The antibody Fv considered here covers a helical stretch and the neighboring strands of its target, a YCII-related domain-containing protein from Alphaproteobacteria. This surface mixes charged side chains with nonpolar ones.

The target sequence is: MALLVSVTRVSHIPVGPELEEFHAAHKELFGDAAGKLIFLRDPNDANQAAVVGEVHDLEKMRAISRTPEGDAMMRKFGFVEQLSYFLEDD

The starting Fv is: VH: EVQLVQSGAEVKKPGESLKISCKGSGYSLEFVVIGWVRQMPGKGLEWMGMINLDSSVTRYSPSFQGQVTISADKSITTAYLQWSSLKASDTAMYYCARIYLIDSEDNKEPWGQGTLVTVSS VL: DIVMTQTPLSSPVTLGQPASISCRSSQSLVMFYGTNELSWLQQRPGQPPRLLIYKASDRASGVPDRFSGSGAGTDFTLKISRVEAEDVGVYYCMQAAHWPYTFGGGTKVEIK

Here is the predicted structure of the unmutated complex.
């Protein structure tokens, strides 16, 4: 179990009902492989965010992210391009 | 042993339809994603699209969106690539390949043997 | 789309000597879960492609240890420590970080 922080370009950050929809979709797709994600906005750039969450099963999280539906979910909820990532050391 | 077996070579005329297949064996259906790759004569490789065999959800590369249809029949672990109206420029070798997703089960990306499609008037 | 630039285009090699192939991507191939999604494929004459290396440096099952991959981010290398006759063919790098997945232009390895 490790903390992941990802800095990403986004088209938008989900809020309100869309954020609830995102959490439901994320839980459905990733299940126990990943913890709930938190979005941190860049106050100087509306198209940049940090995404923070726990990684419970890195291999499964990778596999799900690379499926057609995993890619489609990320695109639907505003993910554009990863700029960097940080993974907590074991 | 995990294998992908494709349907046989096709010789077609422009305007005809075609559906080619890619049948997998030796897999569980969990995380089985099949992609289609085109190799034009003497050229490199290009991804056309992918499909999750379990869910039938697809993604297409932009240059192939609207040009082909990818589908699946999970009851026989088969993916399909389909044209409604072939063009001479569709003459190529077409491969299916399993997109690698899980290290612990299978760290091979099997490729089908290829299906040569020749479209000429 | 991510552009993959592969060099050299052709690598004639004396049997038993090393070969080195470079691949550069137009953006980082590190995914948010921490992996470099860079693969190397081999296509022998008249055959389908075959996976050699995935995740930049991991050898696929059944691939001899004379093949090694290295690099991270945007710069990657495939090395063949001692080229054998069966290694003749075209080698492709491929990114699987962002759909659509894209290939390098290929490197033809041949015995001189």
């Amino acid at each position: 179990m490790a903390l992941l922080v990802s800095v990403t370009r986004v088209s938008h950050i989900p809020v309100g009902p869309e954020l609830e929809e995102f959490h439901a979709a994320h839980k459905e797709l990733f299940g126990d492989a990943a913890g709930k994600l938190i979005f941190l906005r860049d106050p100087n750039d509306a198209n940049q965010a940090a995404v923070v969450g726990e990684v419970h099963d890195l291999e499964k999280m990778r596999a799900i992210s690379r499926t057609p539906e995993g890619d489609a979910m990320m695109r639907k909820f505003g993910f554009v391009e990863q700029l960097s990532y940080f993974l907590e050391d074991d | 042993e995990v294998q992908l077996v494709q349907s046989g070579a096709e010789v077609k005329k422009p305007g005809e339809s075609l559906k080619i297949s890619c049948k997998g064996s030796g897999y569980s259906l969990e995380f089985v994603v099949i992609g289609w790759v085109r190799q034009m004569p003497g050229k490199g490789l290009e991804w056309m699209g992918m499909i999750n065999l379990d869910s039938s959800v697809t993604r297409y590369s932009p240059s192939f969106q609207g040009q082909v249809t990818i589908s699946a029949d999970k009851s026989i672990t088969t993916a399909y690539l389909q044209w409604s109206s072939l063009k001479a420029s569709d003459t190529a070798m077409y491969y299916c390949a399993r997109i690698y997703l899980i290290d612990s089960e299978d760290n091979k990306e099997p490729w089908g043997q290829g299906t040569l499609v020749t479209v000429s008037s | 789309d991510i552009v993959m630039t592969q060099t050299p285009l052709s690598s004639p090699v004396t049997l038993g000597q090393p070969a080195s192939i470079s691949c550069r991507s137009s953006q980082s191939l590190v995914m948010f879960y921490g992996t470099n999604e860079l693969s190397w494929l081999q296509q022998r004459p008249g055959q389908p492609p075959r996976l050699l290396i995935y995740k930049a440096s991991d050898r696929a099952s059944g691939v001899p240890d004379r093949f090694s991959g290295s690099g991270a981010g945007t710069d990657f290398t495939l090395k063949i420590s001692r080229v054998e006759a069966e290694d003749v063919g075209v080698y492709y790098c491929m990114q699987a970080a962002h759909w659509p997945y894209t290939f390098g232009g290929g490197t033809k390895v041949e015995i001189k």

Numbering runs sequentially along each chain and follows no antibody scheme. Binder residues are labeled heavy-chain or light-chain, and all others belong to the target. The site's helical part extends from Leu58 to Arg75, with a loop residue at Thr67, while the strands supply Leu4, Ser6 and Val80 through Tyr85.

Every structure here is modeled, and every verdict on binding is a prediction drawn from the modeled interface, not a measurement. Each mutant is made from, and compared with, the best design so far, called the incumbent.

Heavy-chain F31L replaces a CDR-H1 phenylalanine that rests against target Lys60 and Ile64. The mutant scores level with the starting design, which remains the incumbent. Leucine keeps the contact with Ile64 but not with Lys60, suggesting that the ring's additional reach contributes little.

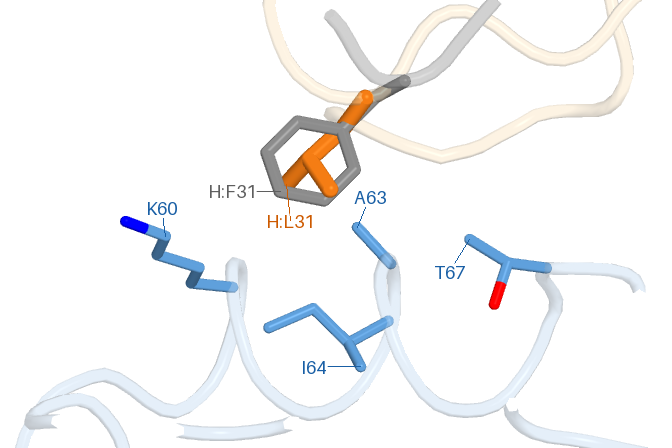
Heavy-chain F31L is shown with the old side chain in gray, the new one in orange, and target Lys60, Ala63, Ile64 and Thr67 in blue. Dashes in these pictures mark polar contacts in a single prediction; the text follows the consensus of the predictions, so the two can differ.

Light-chain Y33D puts aspartate in place of a CDR-L1 tyrosine that lies against target Leu58 and Arg62. By the model, this mutant is more likely to bind, and it becomes the incumbent. Aspartate retains both contacts and adds a salt bridge to Arg62. Pairing a carboxylate with the positive guanidinium group is the likely benefit, although several contacts elsewhere also shift: light-chain Phe32, for example, gains Arg62 and loses Met74.

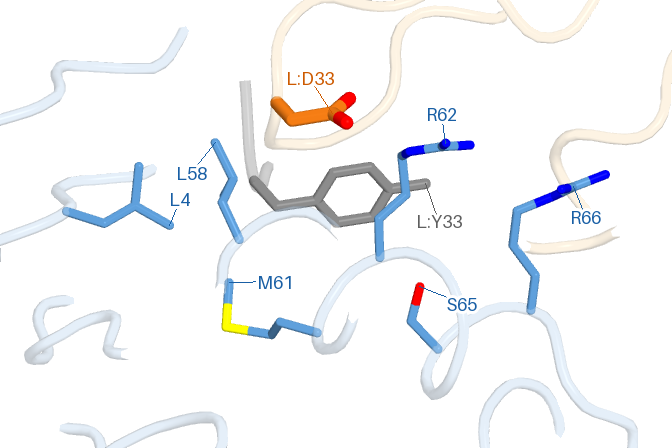
Light-chain Y33D appears among target residues including Leu58, Arg62 and Arg66.

Heavy-chain V33F enlarges a CDR-H1 valine in contact with target Pro68. The predicted effect is negative, so valine stays. The ring touches Thr67 as well as Pro68, but light-chain Gln27 and Ser28 lose their hydrogen bonds to Val80 and Glu81, respectively. Extra bulk at the helix may shift the Fv enough to loosen its hold on the strand.

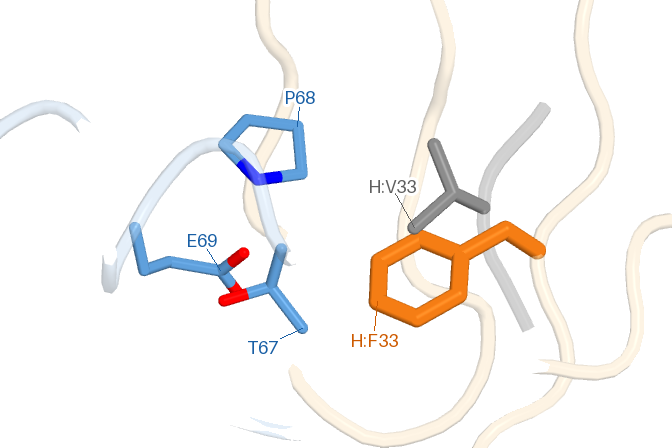
Heavy-chain V33F is drawn beside target Thr67, Pro68 and Glu69.

Light-chain M31F alters a CDR-L1 methionine that touches target Arg66 and makes a backbone hydrogen bond to Gln82. The prediction is essentially unchanged, and methionine is retained. Phenylalanine spreads across Arg62, Ser65 and Arg66, and light-chain Asp33 gains a backbone bond to Tyr85, but light-chain positions 31 and 32 both lose theirs to Gln82. The gains and losses plausibly cancel.

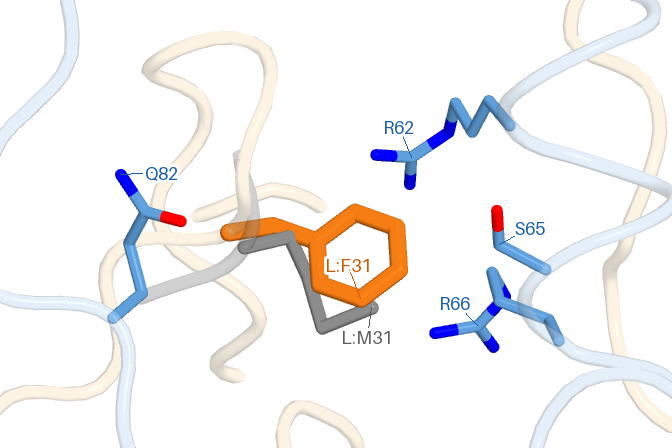
Light-chain M31F is shown with target Arg62, Ser65, Arg66 and Gln82.

Heavy-chain R59F changes a CDR-H2 arginine that lies along target Pro68 and Ala72 and forms a salt bridge with Asp71. The mutant scores far below the incumbent and is dropped. Phenylalanine contacts Pro68 and Glu69, and the salt bridge is gone. A rigid, nonpolar ring may be poorly accommodated beside these acidic residues; this comparison alone cannot separate the cost of adding the ring from that of removing arginine.

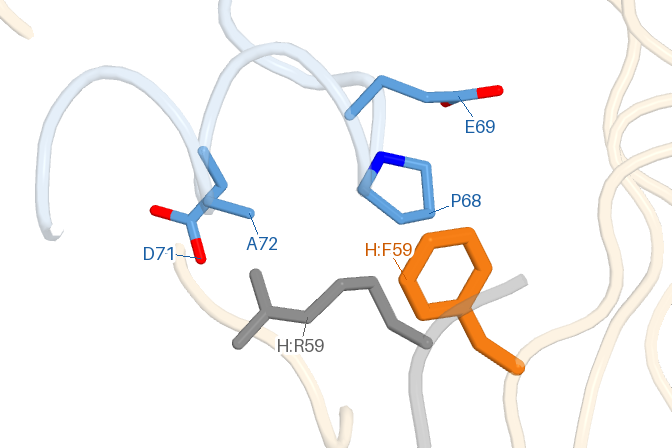
Heavy-chain R59F appears with target Pro68, Glu69, Asp71 and Ala72.

Light-chain V30L lengthens a CDR-L1 valine that, in the incumbent, only grazes target Gln82. The predicted effect is positive, and the incumbent becomes light-chain Y33D+V30L. Leucine settles against Gln82 and Ser84, so its longer reach probably improves the fit to the strand. Other contacts change too: light-chain Trp99 gains a backbone hydrogen bond to Asp71, while light-chain Met31 and Phe32 lose theirs to Gln82.

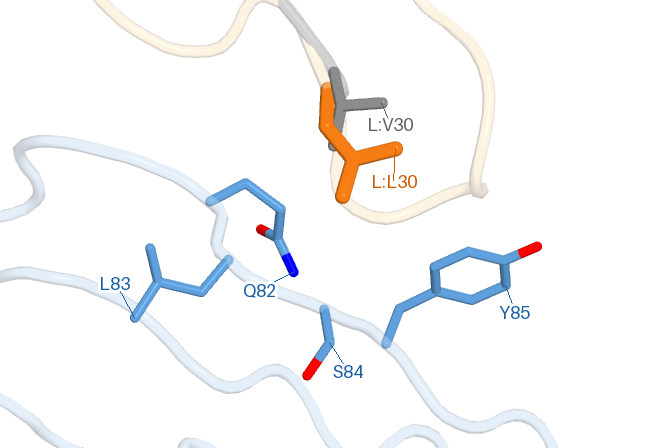
Light-chain V30L is drawn with target residues Gln82 through Tyr85.

Heavy-chain Y100K replaces a CDR-H3 tyrosine whose backbone forms a hydrogen bond with target Arg66. The model finds the mutant about as likely to bind as the incumbent, which stands. Lysine preserves the bond, as one might expect of an interaction made by the main chain.

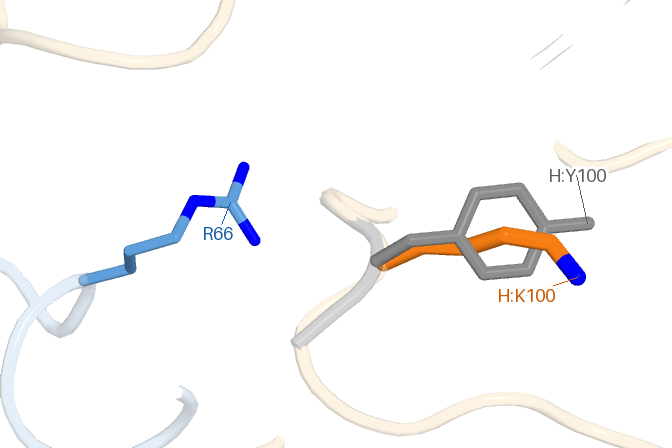
Heavy-chain Y100K is shown beside target Arg66.

Light-chain H98Q exchanges a CDR-L3 histidine that leans on target Arg75 and hydrogen-bonds to it. This mutant scores above the incumbent, and light-chain Y33D+V30L+H98Q is carried forward. Glutamine still touches Arg75, but its hydrogen bond goes to the backbone of Val80. The flexible amide may find a steadier partner in a strand backbone than histidine has in a mobile arginine side chain.

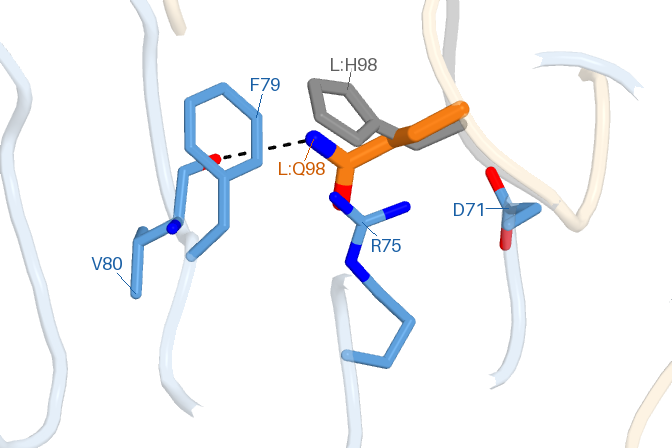
Light-chain H98Q appears with target Asp71, Arg75, Phe79 and Val80.

Light-chain G34Y adds a ring at a CDR-L1 glycine that makes only marginal contact with target Tyr85. By the model, binding becomes less likely, and glycine is kept. Tyrosine does lie against Tyr85, and heavy-chain Phe31 gains Thr67, so the contacts do not explain the result. Glycine may permit a loop conformation that a larger residue strains.

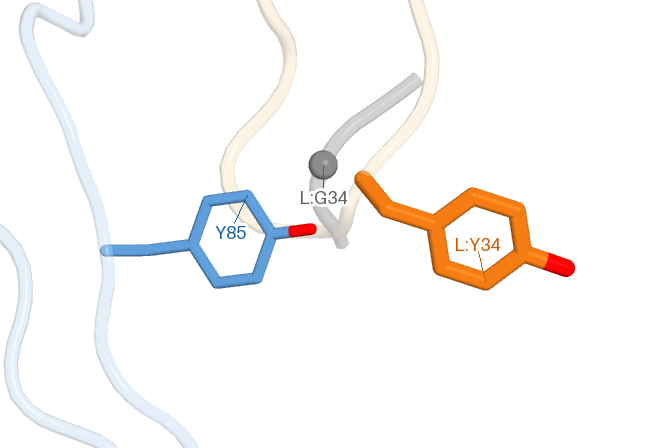
Light-chain G34Y is drawn next to target Tyr85.

Heavy-chain R59N returns to the arginine that bridges to target Asp71, touches Pro68 and Ala72, and now also hydrogen-bonds to the Pro68 backbone. The predicted effect is neutral, leaving the incumbent in place. Asparagine keeps only a contact with Pro68. The salt bridge therefore appears dispensable, which points to the ring as the trouble in heavy-chain R59F, although that mutant has an earlier incumbent as its parent.

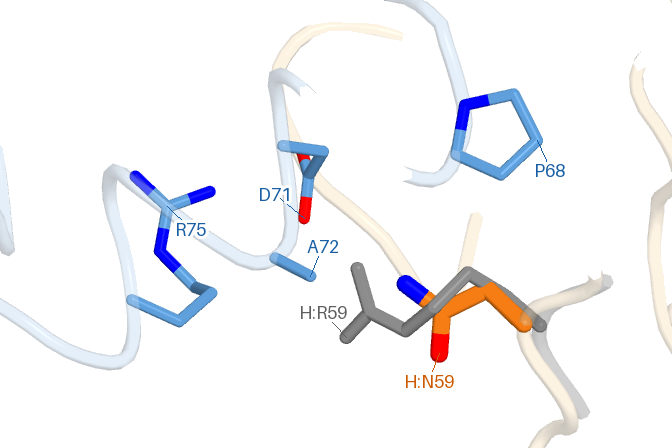
Heavy-chain R59N is shown with target Pro68, Asp71, Ala72 and Arg75.

Heavy-chain L101G removes a CDR-H3 side chain that sits against target Ala63, Arg66 and Thr67. The mutant scores below the incumbent and is set aside. Glycine makes no lasting contact, and two hydrogen bonds disappear: heavy-chain Arg59 to Pro68, and light-chain Ala96 to Arg66. Leucine probably both covers the end of the helix and steadies the interactions around it.

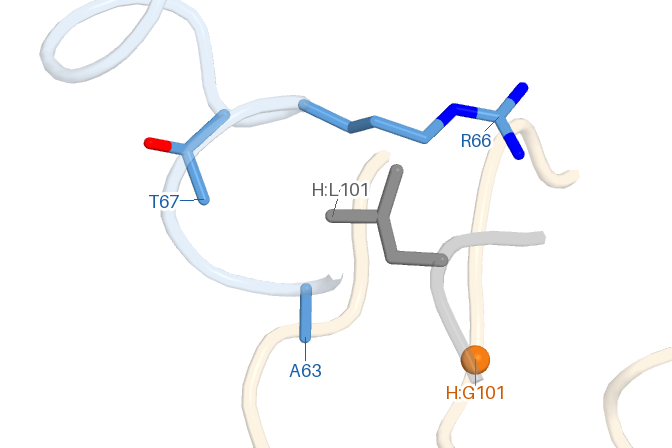
Heavy-chain L101G appears beside target Ala63, Arg66 and Thr67.

Light-chain F32V substitutes valine for a CDR-L1 phenylalanine that contacts target Leu4, Leu58, Met61, Arg62 and Ser65. The model makes this mutant less likely to bind, so phenylalanine remains. Valine reaches only Met61 and Arg62. Although hydrophobic, it seems too short to fill the largely nonpolar space between helix and strand.

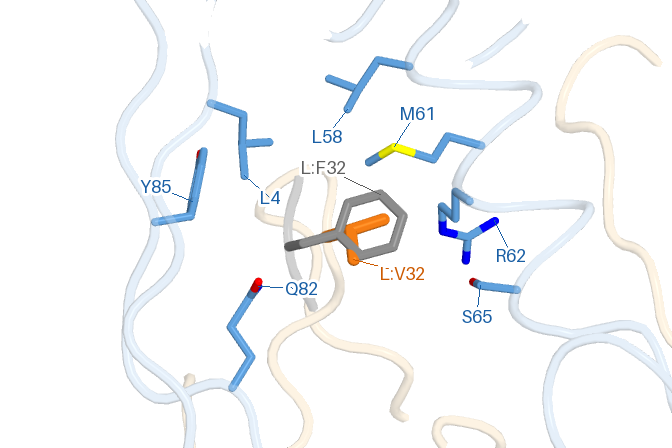
Light-chain F32V is drawn among target residues including Leu4, Leu58, Met61, Arg62 and Ser65.

Heavy-chain I51L moves the branch point of a CDR-H2 side chain at a position that just brushes target Pro68. Mutant and incumbent score alike, and isoleucine stays. Leucine is equally peripheral, which probably explains the tolerance. A new hydrogen bond from light-chain Thr35 to Arg62 brings no evident advantage.

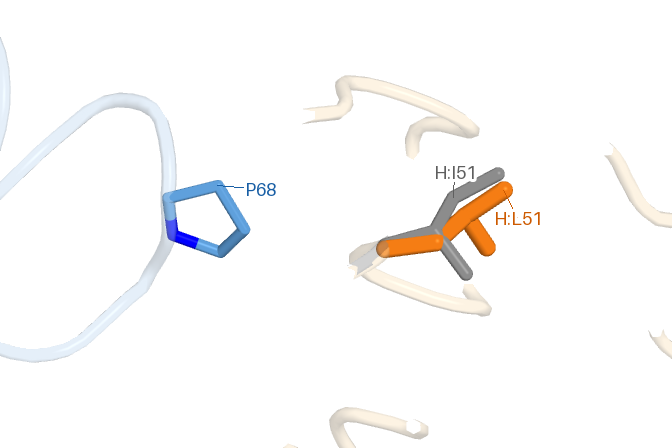
Heavy-chain I51L is shown with target Pro68.

Heavy-chain V57T introduces a hydroxyl at a CDR-H2 valine that rests on target Pro68 and Glu69. The prediction holds steady, and the mutation is not adopted. Threonine has nearly the shape of valine and keeps both contacts, suggesting that this position accepts some polarity when shape is conserved.

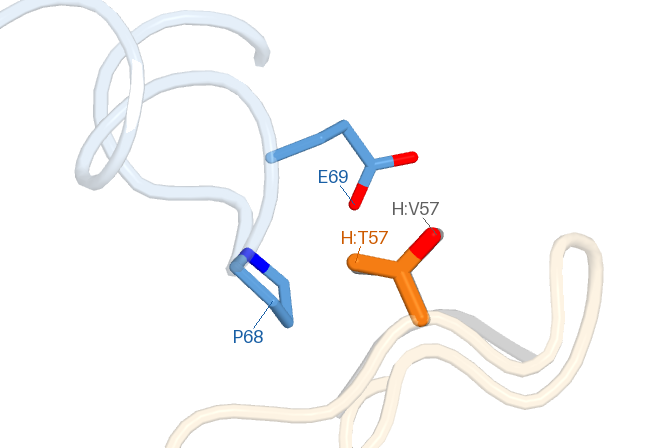
Heavy-chain V57T appears next to target Pro68 and Glu69.

Heavy-chain R59E reverses the charge of the arginine that pairs with target Asp71 and contacts Pro68 and Ala72. The mutant scores on a par with the incumbent, which is retained. Glutamate touches all three residues, placing its negative charge close to that of Asp71. Since arginine, asparagine and glutamate fare alike, the position seems to favor a polar side chain with little regard to charge.

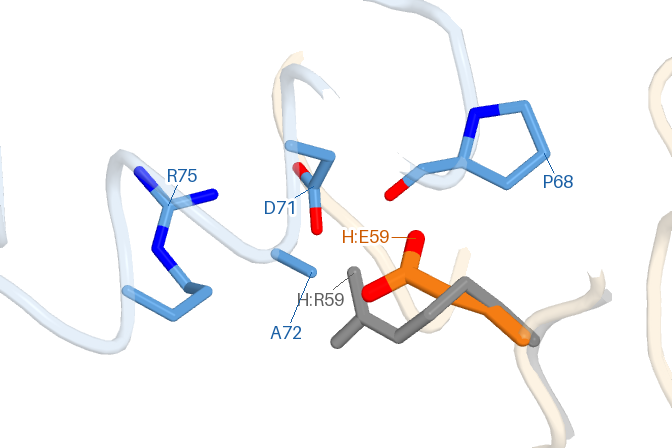
Heavy-chain R59E is drawn with target Pro68, Asp71, Ala72 and Arg75.

Light-chain F32T places a small polar residue where phenylalanine meets target Leu4, Leu58, Met61, Arg62 and Ser65. The predicted effect is negative, and the incumbent holds. Threonine touches only Met61; light-chain Leu30 loses a contact with Tyr85, while light-chain Met31 regains its backbone bond to Gln82. Valine and threonine differ in polarity yet both fall short, so the loss of the large ring is the likely common cause.

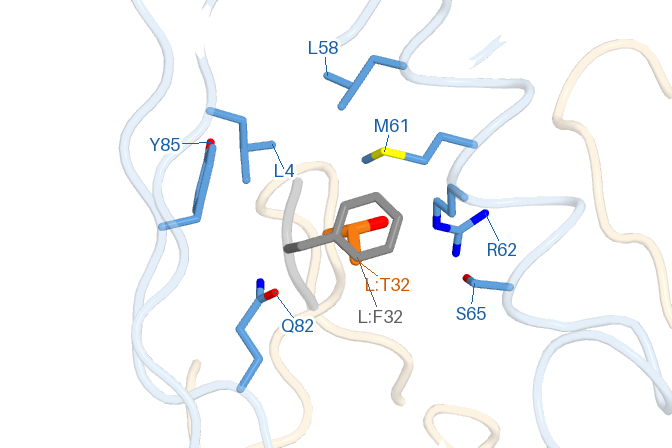
Light-chain F32T is shown among target residues including Leu4, Leu58, Met61, Gln82 and Tyr85.

Light-chain E37H replaces a CDR-L1 glutamate that forms salt bridges with target Arg62 and Arg66. By the model, the mutant is far less likely to bind, and glutamate is kept. Histidine still touches Arg66 but makes neither bridge. Heavy-chain Leu101 and light-chain Met31 also lose contacts with Thr67 and Arg66, respectively, although backbone bonds to Gln82 return. A mostly uncharged imidazole presumably cannot balance two neighboring arginines as a carboxylate does.

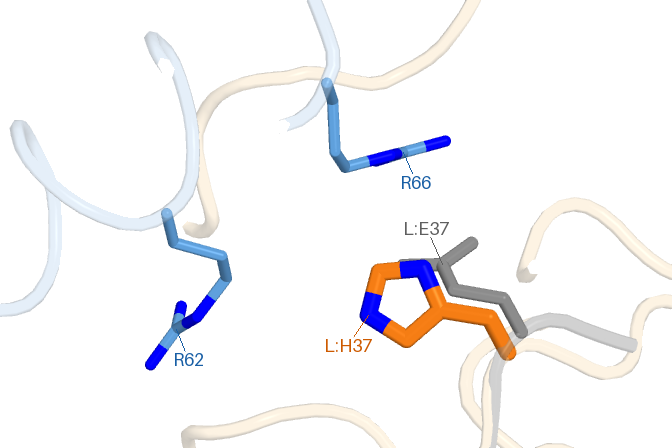
Light-chain E37H appears with target Arg62 and Arg66.

The best design of the series is light-chain Y33D+V30L+H98Q, with the heavy chain unchanged. It scores far above the starting Fv, and its interface is predicted with confidence.

Its sequence is: VH: EVQLVQSGAEVKKPGESLKISCKGSGYSLEFVVIGWVRQMPGKGLEWMGMINLDSSVTRYSPSFQGQVTISADKSITTAYLQWSSLKASDTAMYYCARIYLIDSEDNKEPWGQGTLVTVSS VL: DIVMTQTPLSSPVTLGQPASISCRSSQSLLMFDGTNELSWLQQRPGQPPRLLIYKASDRASGVPDRFSGSGAGTDFTLKISRVEAEDVGVYYCMQAAQWPYTFGGGTKVEIK

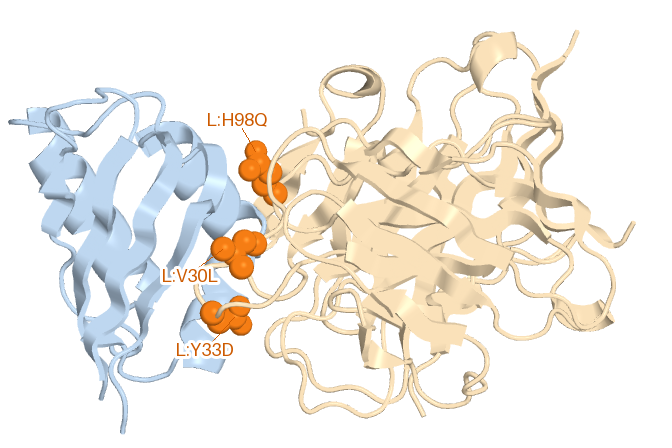
The whole final complex is shown with the target in pale blue, the binder in pale orange, and the side chains of light-chain Y33D+V30L+H98Q as orange spheres.

The predictions favor a binder that meets target Arg62 and Arg66 with acidic side chains: light-chain Glu37 bridges to both, and light-chain Asp33 adds a second bridge to Arg62. Around this charged center they favor substantial hydrophobic residues, with light-chain Phe32 reaching Leu4, Leu58 and Met61, and heavy-chain Leu101 covering Ala63, Arg66 and Thr67. Along the strand, they prefer the reach of leucine at light-chain position 30 and a glutamine at light-chain position 98 that can bond to the Val80 backbone.

There is more latitude at heavy-chain positions 31, 51, 57 and 100 and at light-chain position 31, each of which tolerates the one substitution tried. Heavy-chain position 59 accepts positive, neutral and negative polar residues, a reminder that modeled salt bridges are not all equally valuable. The predictions argue against giving up the carboxylate at light-chain position 37, shrinking light-chain Phe32 or heavy-chain Leu101, and adding aromatic bulk at heavy-chain positions 33 and 59 or light-chain position 34, even where the ring makes a new contact.